Interviewer: The target is a DUF2750 domain-containing protein from Bacteroidota: MNKTHRNIESIQKQVKSKINDLLVENGYSLVMEERFGDNLSLLLQWSNQEKNHTIQLIWDIREQWFDLGEFNKISNLNYLESNNIELYPFSVTGILFRNKYNAKYIAKIKSKIVEKLTLS

The starting design is a 74-residue minibinder: SERLLRQFLEYLEAVSREDPELGEAQVRIVEEAGLSREELLDVASTVVSTAREKGLKVAASIFLQAVNRAKRRR

Where do they meet?

Designer: Every structure and binding effect here comes from computation rather than experiment. The binder's fourth helix lies across the target's strands, with I62 against hydrophobic target residues F36, L43 and I58. Binder R69 and R72 reach an acidic patch formed by target D60, E63, D67 and E86, while the second helix meets a target loop carrying Y79 and L80. This design is our first reference.

Interviewer: What does E13D/Q26L do, in the first and second helices?

Designer: Predicted affinity is about the same, so the reference stays. Binder position 13 has no lasting contact with either side chain. Binder Q26 rests against target L80 and leucine loses that contact, which suggests it contributes little.

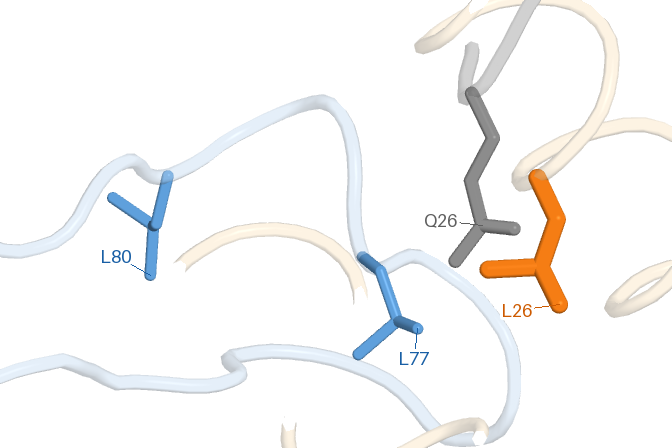
Q26L is shown near target L77 and L80, with the old side chain gray, the new one orange and target residues blue. Dashes in these pictures mark polar contacts in a single prediction; the text goes by what most predictions agree on, which may be fewer bonds.

Interviewer: And D42E/R73F, in the third helix and the tail?

Designer: It comes out far behind in the prediction. In the reference, binder D42 forms a salt bridge with target R62, while binder R73 puts a like charge nearby. Removing that repulsion might help, but a longer acid or an exposed aromatic ring could cost more. The variant has no reliable pose to settle this.

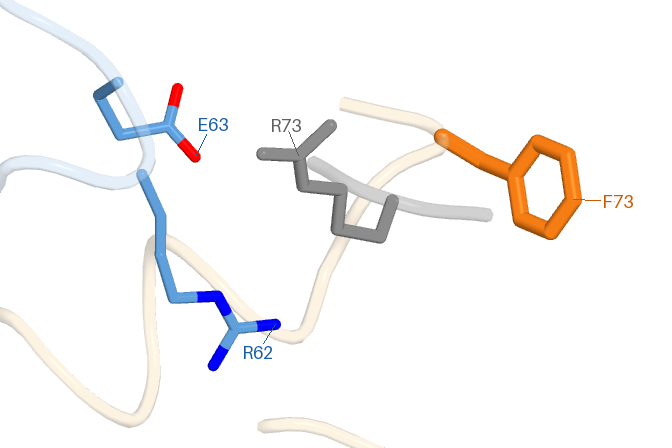
R73F is overlaid on the reference pose beside target R62 and E63.

Interviewer: What about D42G/K54S, both in the third helix?

Designer: Predicted affinity is lower. Binder K54 only grazes the target, whereas serine hydrogen-bonds to the backbone of target R35, and binder E53 gains backbone bonds nearby. But glycine gives up the bridge to target R62, binder R72 loses its bridge to target D67, and binder I29 leaves target L80. Those losses apparently outweigh the gains.

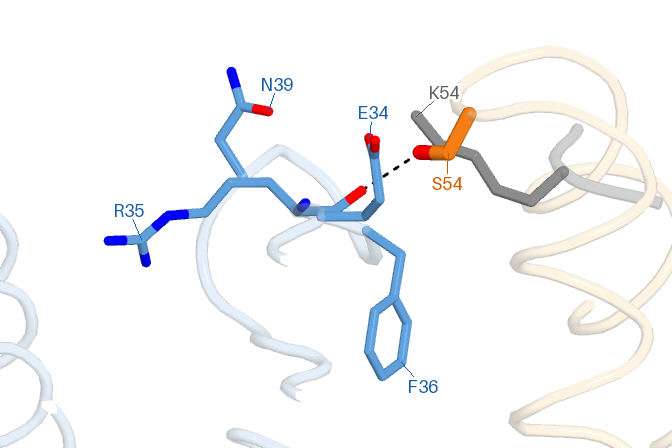
K54S appears with target E34, R35, F36 and N39.

Interviewer: How does E21R/L22V fare, in the second helix?

Designer: Its predicted affinity is much lower, with no dependable pose. Binder L22 lies against target Y79 and L80, and the shorter valine may not reach them. Binder E21 has no steady contact, but its charge reversal could also matter.

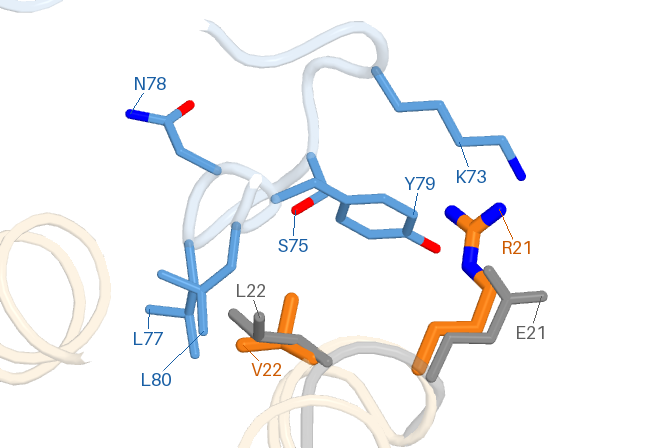
E21R/L22V is laid onto the reference pose near target L77, Y79 and L80.

Interviewer: What happens with E18L/K57S, in the first and fourth helices?

Designer: The prediction puts it far behind. Binder K57 lies along target M32, which serine only brushes. Lysine's long hydrocarbon stem may supply useful packing, although the change at binder position 18, out of steady contact before and after, could share the blame.

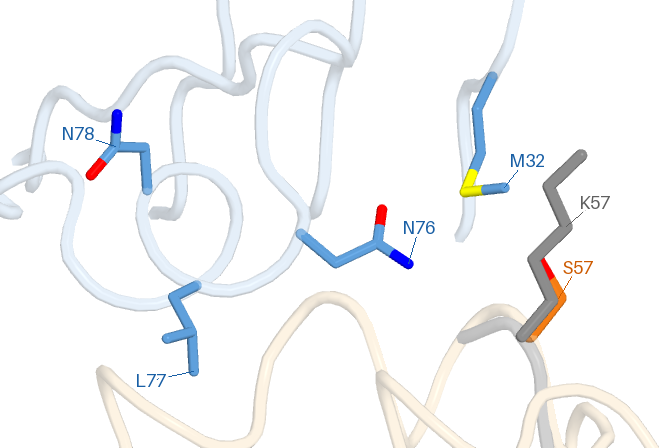
K57S is shown with target M32, N76, L77 and N78.

Interviewer: And D19W/S61R, in a loop and the fourth helix?

Designer: Predicted affinity is far lower, and the binder's placement becomes uncertain. Binder S61 sits against target L43 and hydrogen-bonds to Q45 and Q56, in a space probably too tight for arginine. Binder D19 only skims target S75 and L77, so tryptophan's effect is unclear.

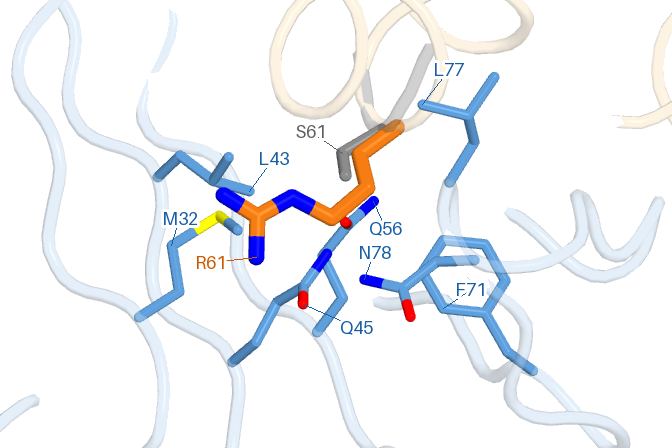
S61R is overlaid on the reference pose among target L43, Q45 and Q56.

Interviewer: What of I29T/D42Q, in the second and third helices?

Designer: It falls far behind in the prediction, without a trustworthy pose. Threonine puts a polar group where binder I29 meets target L80, and glutamine removes the charge that pairs with target R62. Either could be costly.

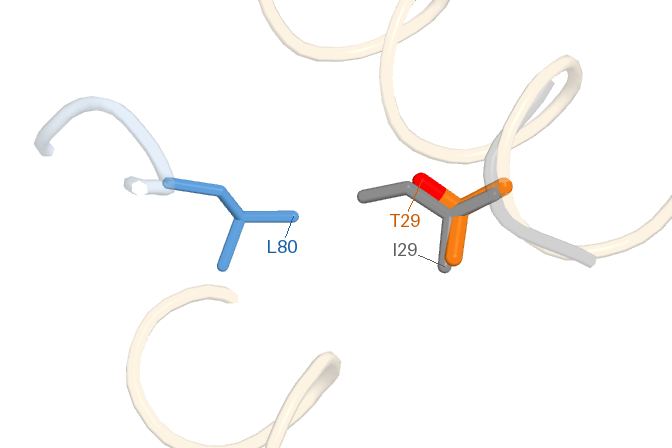
I29T is laid onto the reference pose beside target L80.

Interviewer: How about R72L/R73K in the tail?

Designer: Predicted affinity is much lower, and no clear pose emerges. Binder R72 forms salt bridges with target E63, D67 and E86, which leucine cannot do. Lysine preserves the charge at binder position 73, making R72L the likelier cause.

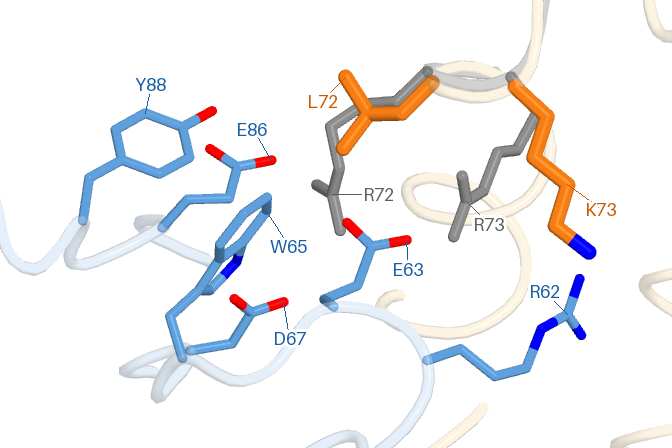
R72L/R73K is overlaid on the reference pose near target R62, E63, D67 and E86.

Interviewer: Where does V15M/K54Y land, in the first and third helices?

Designer: Far behind in the prediction, with no reliable placement. Binder V15 has no steady target contact, and K54 only grazes target E34, R35 and N39. The contacts don't explain so large a drop.

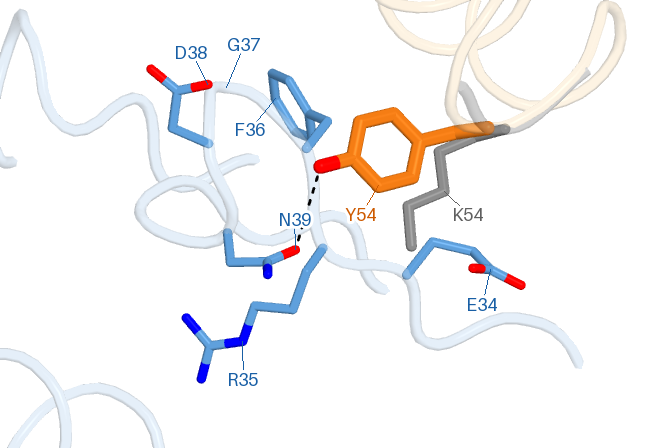
K54Y is shown beside target residues E34 through N39.

Interviewer: What does I29V/Q65W do, in the second and fourth helices?

Designer: Predicted affinity is higher, and this variant becomes the reference. Binder Q65 lies against target I58, D60 and D67. Tryptophan keeps those contacts, gives up a hydrogen bond to target D60 and reaches F36, plausibly covering more hydrophobic surface with its broad ring. The pose shifts: binder V29 meets target L77 instead of L80, binder A25 joins it there, and binder K54 hydrogen-bonds to target N39. Binder L22 and S61 lose some contacts. Neither change can take the credit alone.

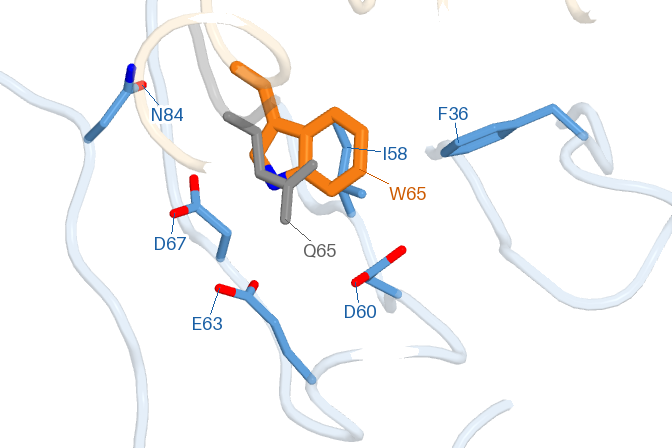
Q65W appears with target F36, I58, D60 and D67.

Interviewer: From there, what about S61A/W65L in the fourth helix?

Designer: It comes out behind in the prediction. Alanine touches target L43 but cannot keep serine's hydrogen bond to Q45, and leucine lacks tryptophan's contact with target F36. The pose also moves, breaking binder R72's bridge to target E63. Hydrophobic character alone seems insufficient at this pair of positions.

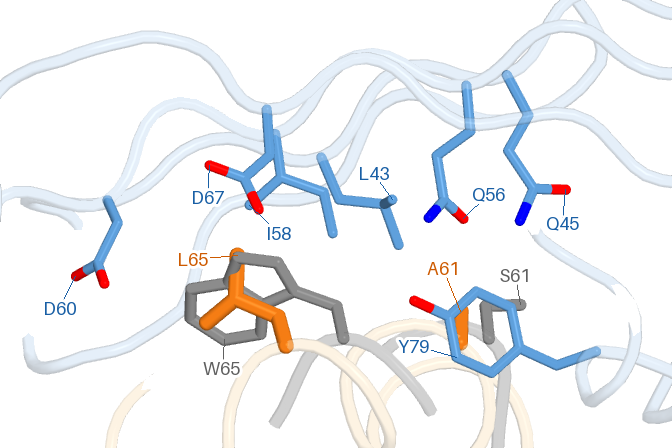
S61A/W65L is shown with target L43, Q45, I58, D60 and D67.

Interviewer: And T50S/S61D, in the third and fourth helices?

Designer: Predicted affinity is far lower, with the pose unresolved. Binder T50 only brushes target F36, so suspicion falls on S61D. It replaces the hydroxyl bonded to target Q45 with a charge that may be costly to bury.

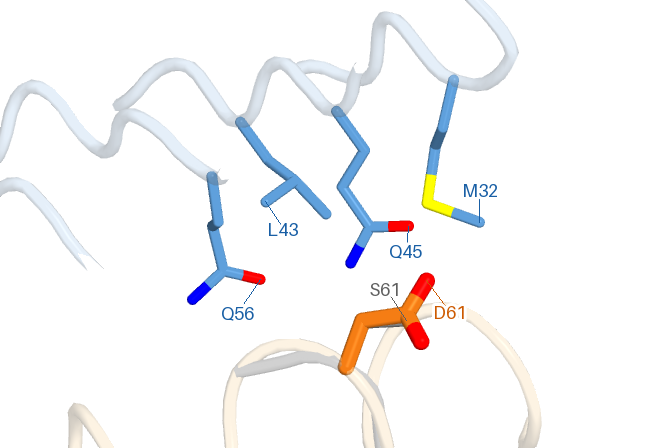
S61D is laid onto the reference pose near target M32, L43, Q45 and Q56.

Interviewer: How does K54M/S61T fare, in those same helices?

Designer: The prediction places it far behind. In a shifted pose, methionine lies against target E34 and threonine against target L43 and Y79, while the hydrogen bonds to target N39 and Q45 disappear. The new packing apparently fails to replace them, and even threonine's extra methyl may be awkward here.

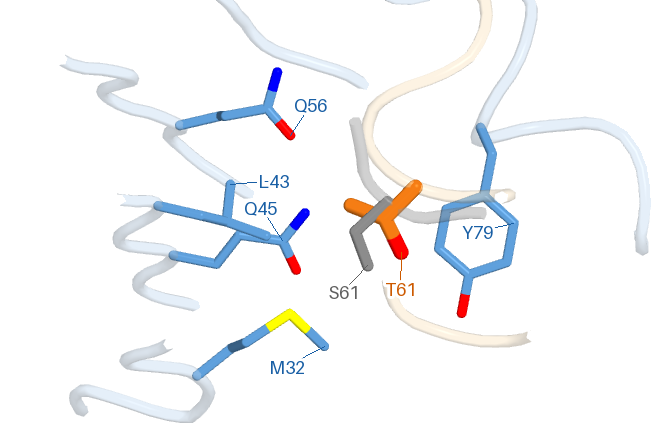
S61T appears among target L43, Q45, Q56 and Y79.

Interviewer: What happens with A25G/A60V, in the second and fourth helices?

Designer: It comes out ahead in the prediction and becomes the reference. Glycine gives up alanine's contact with target L77 and only skims Y79 and L80. Valine just reaches target Y79, where binder A60 had no steady contact. As the pose shifts, binder L22 regains target Y79, and binder S61 regains its backbone hydrogen bond to target Q56. The benefit may come from how the pair lets the helices settle.

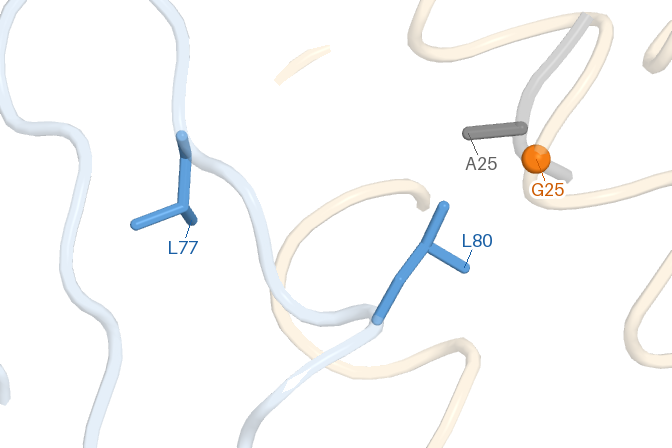
A25G is shown beside target L77 and L80.

Interviewer: What about R69Q/R72Y, in the fourth helix and the tail?

Designer: Predicted affinity is much lower, with no dependable pose. Binder R69 pairs with target D60, despite target R62 nearby, and binder R72 pairs with target E63, D67 and E86. Neutral replacements would leave that acidic patch without these countercharges.

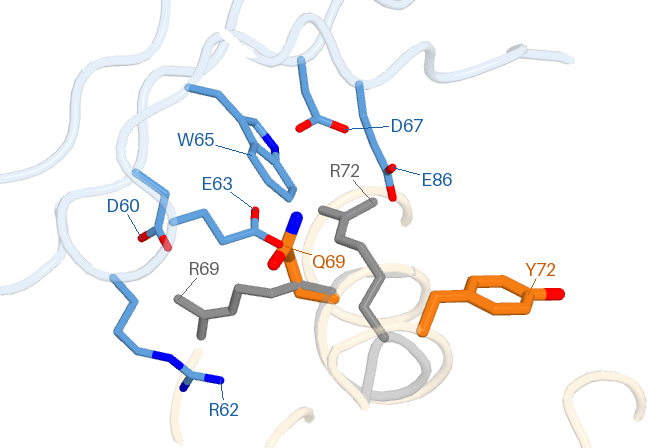
R69Q/R72Y is overlaid on the reference pose near target D60, E63, D67 and E86.

Interviewer: And R69Q/R72H?

Designer: It too lands far behind in the prediction, its placement uncertain. Histidine is shorter than arginine and mostly neutral, so it probably cannot sustain those bridges. Both variants share R69Q, so the cost of losing each arginine remains unknown.

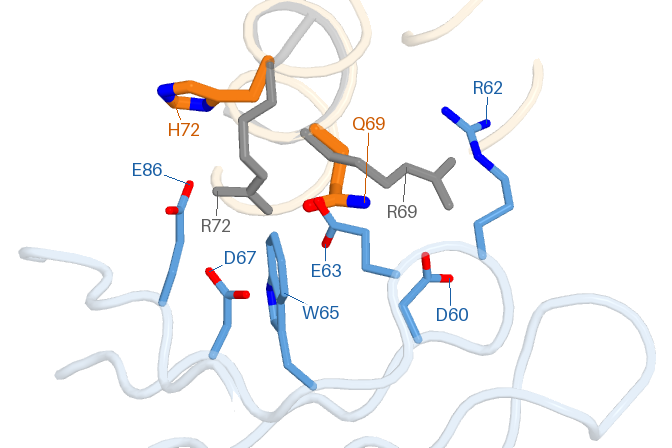
R69Q/R72H is laid onto the reference pose near target D60, E63, D67 and E86.

Interviewer: What does V60I/F63E do, in the fourth helix?

Designer: Its predicted affinity is far lower, and no pose is convincing. Binder F63 rests against target Y79, so glutamate would replace an aromatic contact with a charge. Binder V60 lightly touches the same tyrosine, and isoleucine might crowd it.

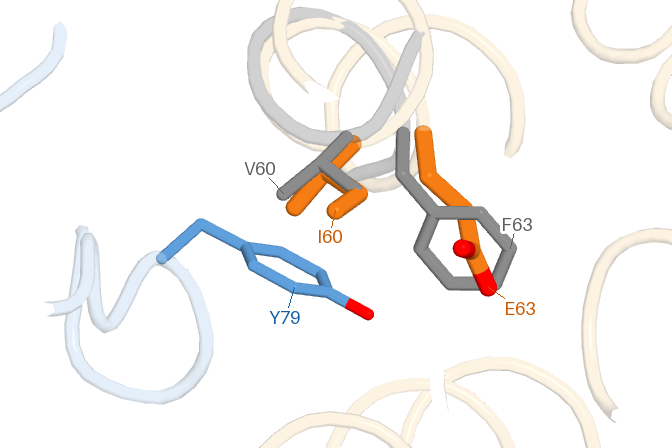
V60I/F63E is overlaid on the reference pose beside target Y79.

Interviewer: How about I62W/R72Y, in the fourth helix and the tail?

Designer: It comes out far behind in the prediction, without a reliable pose. Tryptophan may be too large where binder I62 fits against target F36, L43 and I58. But every variant that removes binder R72 drops sharply, so the lost salt bridges could be explanation enough.

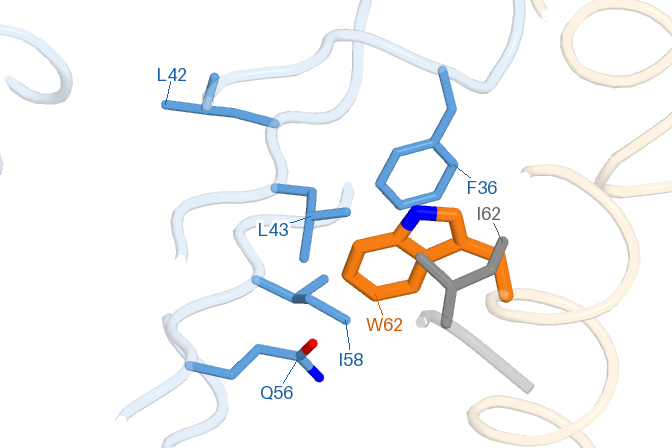
I62W is laid onto the reference pose among target F36, L43 and I58.

Interviewer: Which design is best overall?

Designer: The one carrying A25G/I29V/A60V/Q65W, with much higher predicted affinity than the start and a confidently modelled interface: SERLLRQFLEYLEAVSREDPELGEGQVRVVEEAGLSREELLDVASTVVSTAREKGLKVAVSIFLWAVNRAKRRR

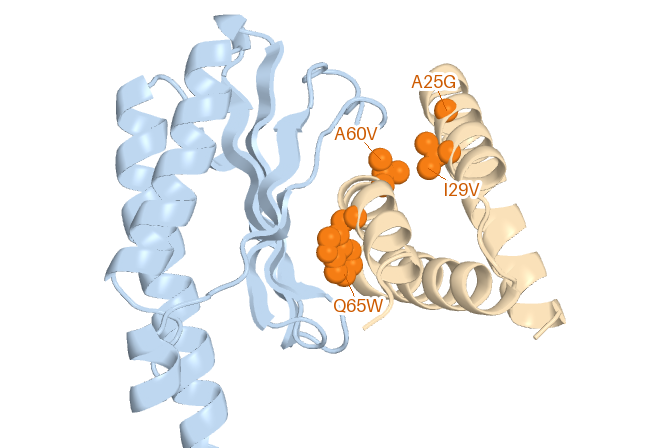
The final complex shows the target in pale blue and the binder in pale orange, with side chains that differ from the start as orange spheres.

Interviewer: So what does this target want from a binder?

Designer: The predictions favor a fourth helix with isoleucine at 62 and tryptophan at 65 over the hydrophobic patch around target F36 and I58, and a small serine at 61 bonding to target Q45 and Q56. Around that center they favor complementary charges: binder R69 and R72 at the acidic patch, and binder D42 opposite target R62. Long lysines at binder 54 and 57 reach target N39 and M32. Target Y79 takes nonpolar packing from binder L22, F63 and L64, with G25 and V60 close by.

The predictions disfavor variants that neutralize those charges, add bulk or charge at binder 61, shorten binder 22 or 57, or put an acid at binder 63. Because the changes come in pairs, each preference at a single position remains an inference.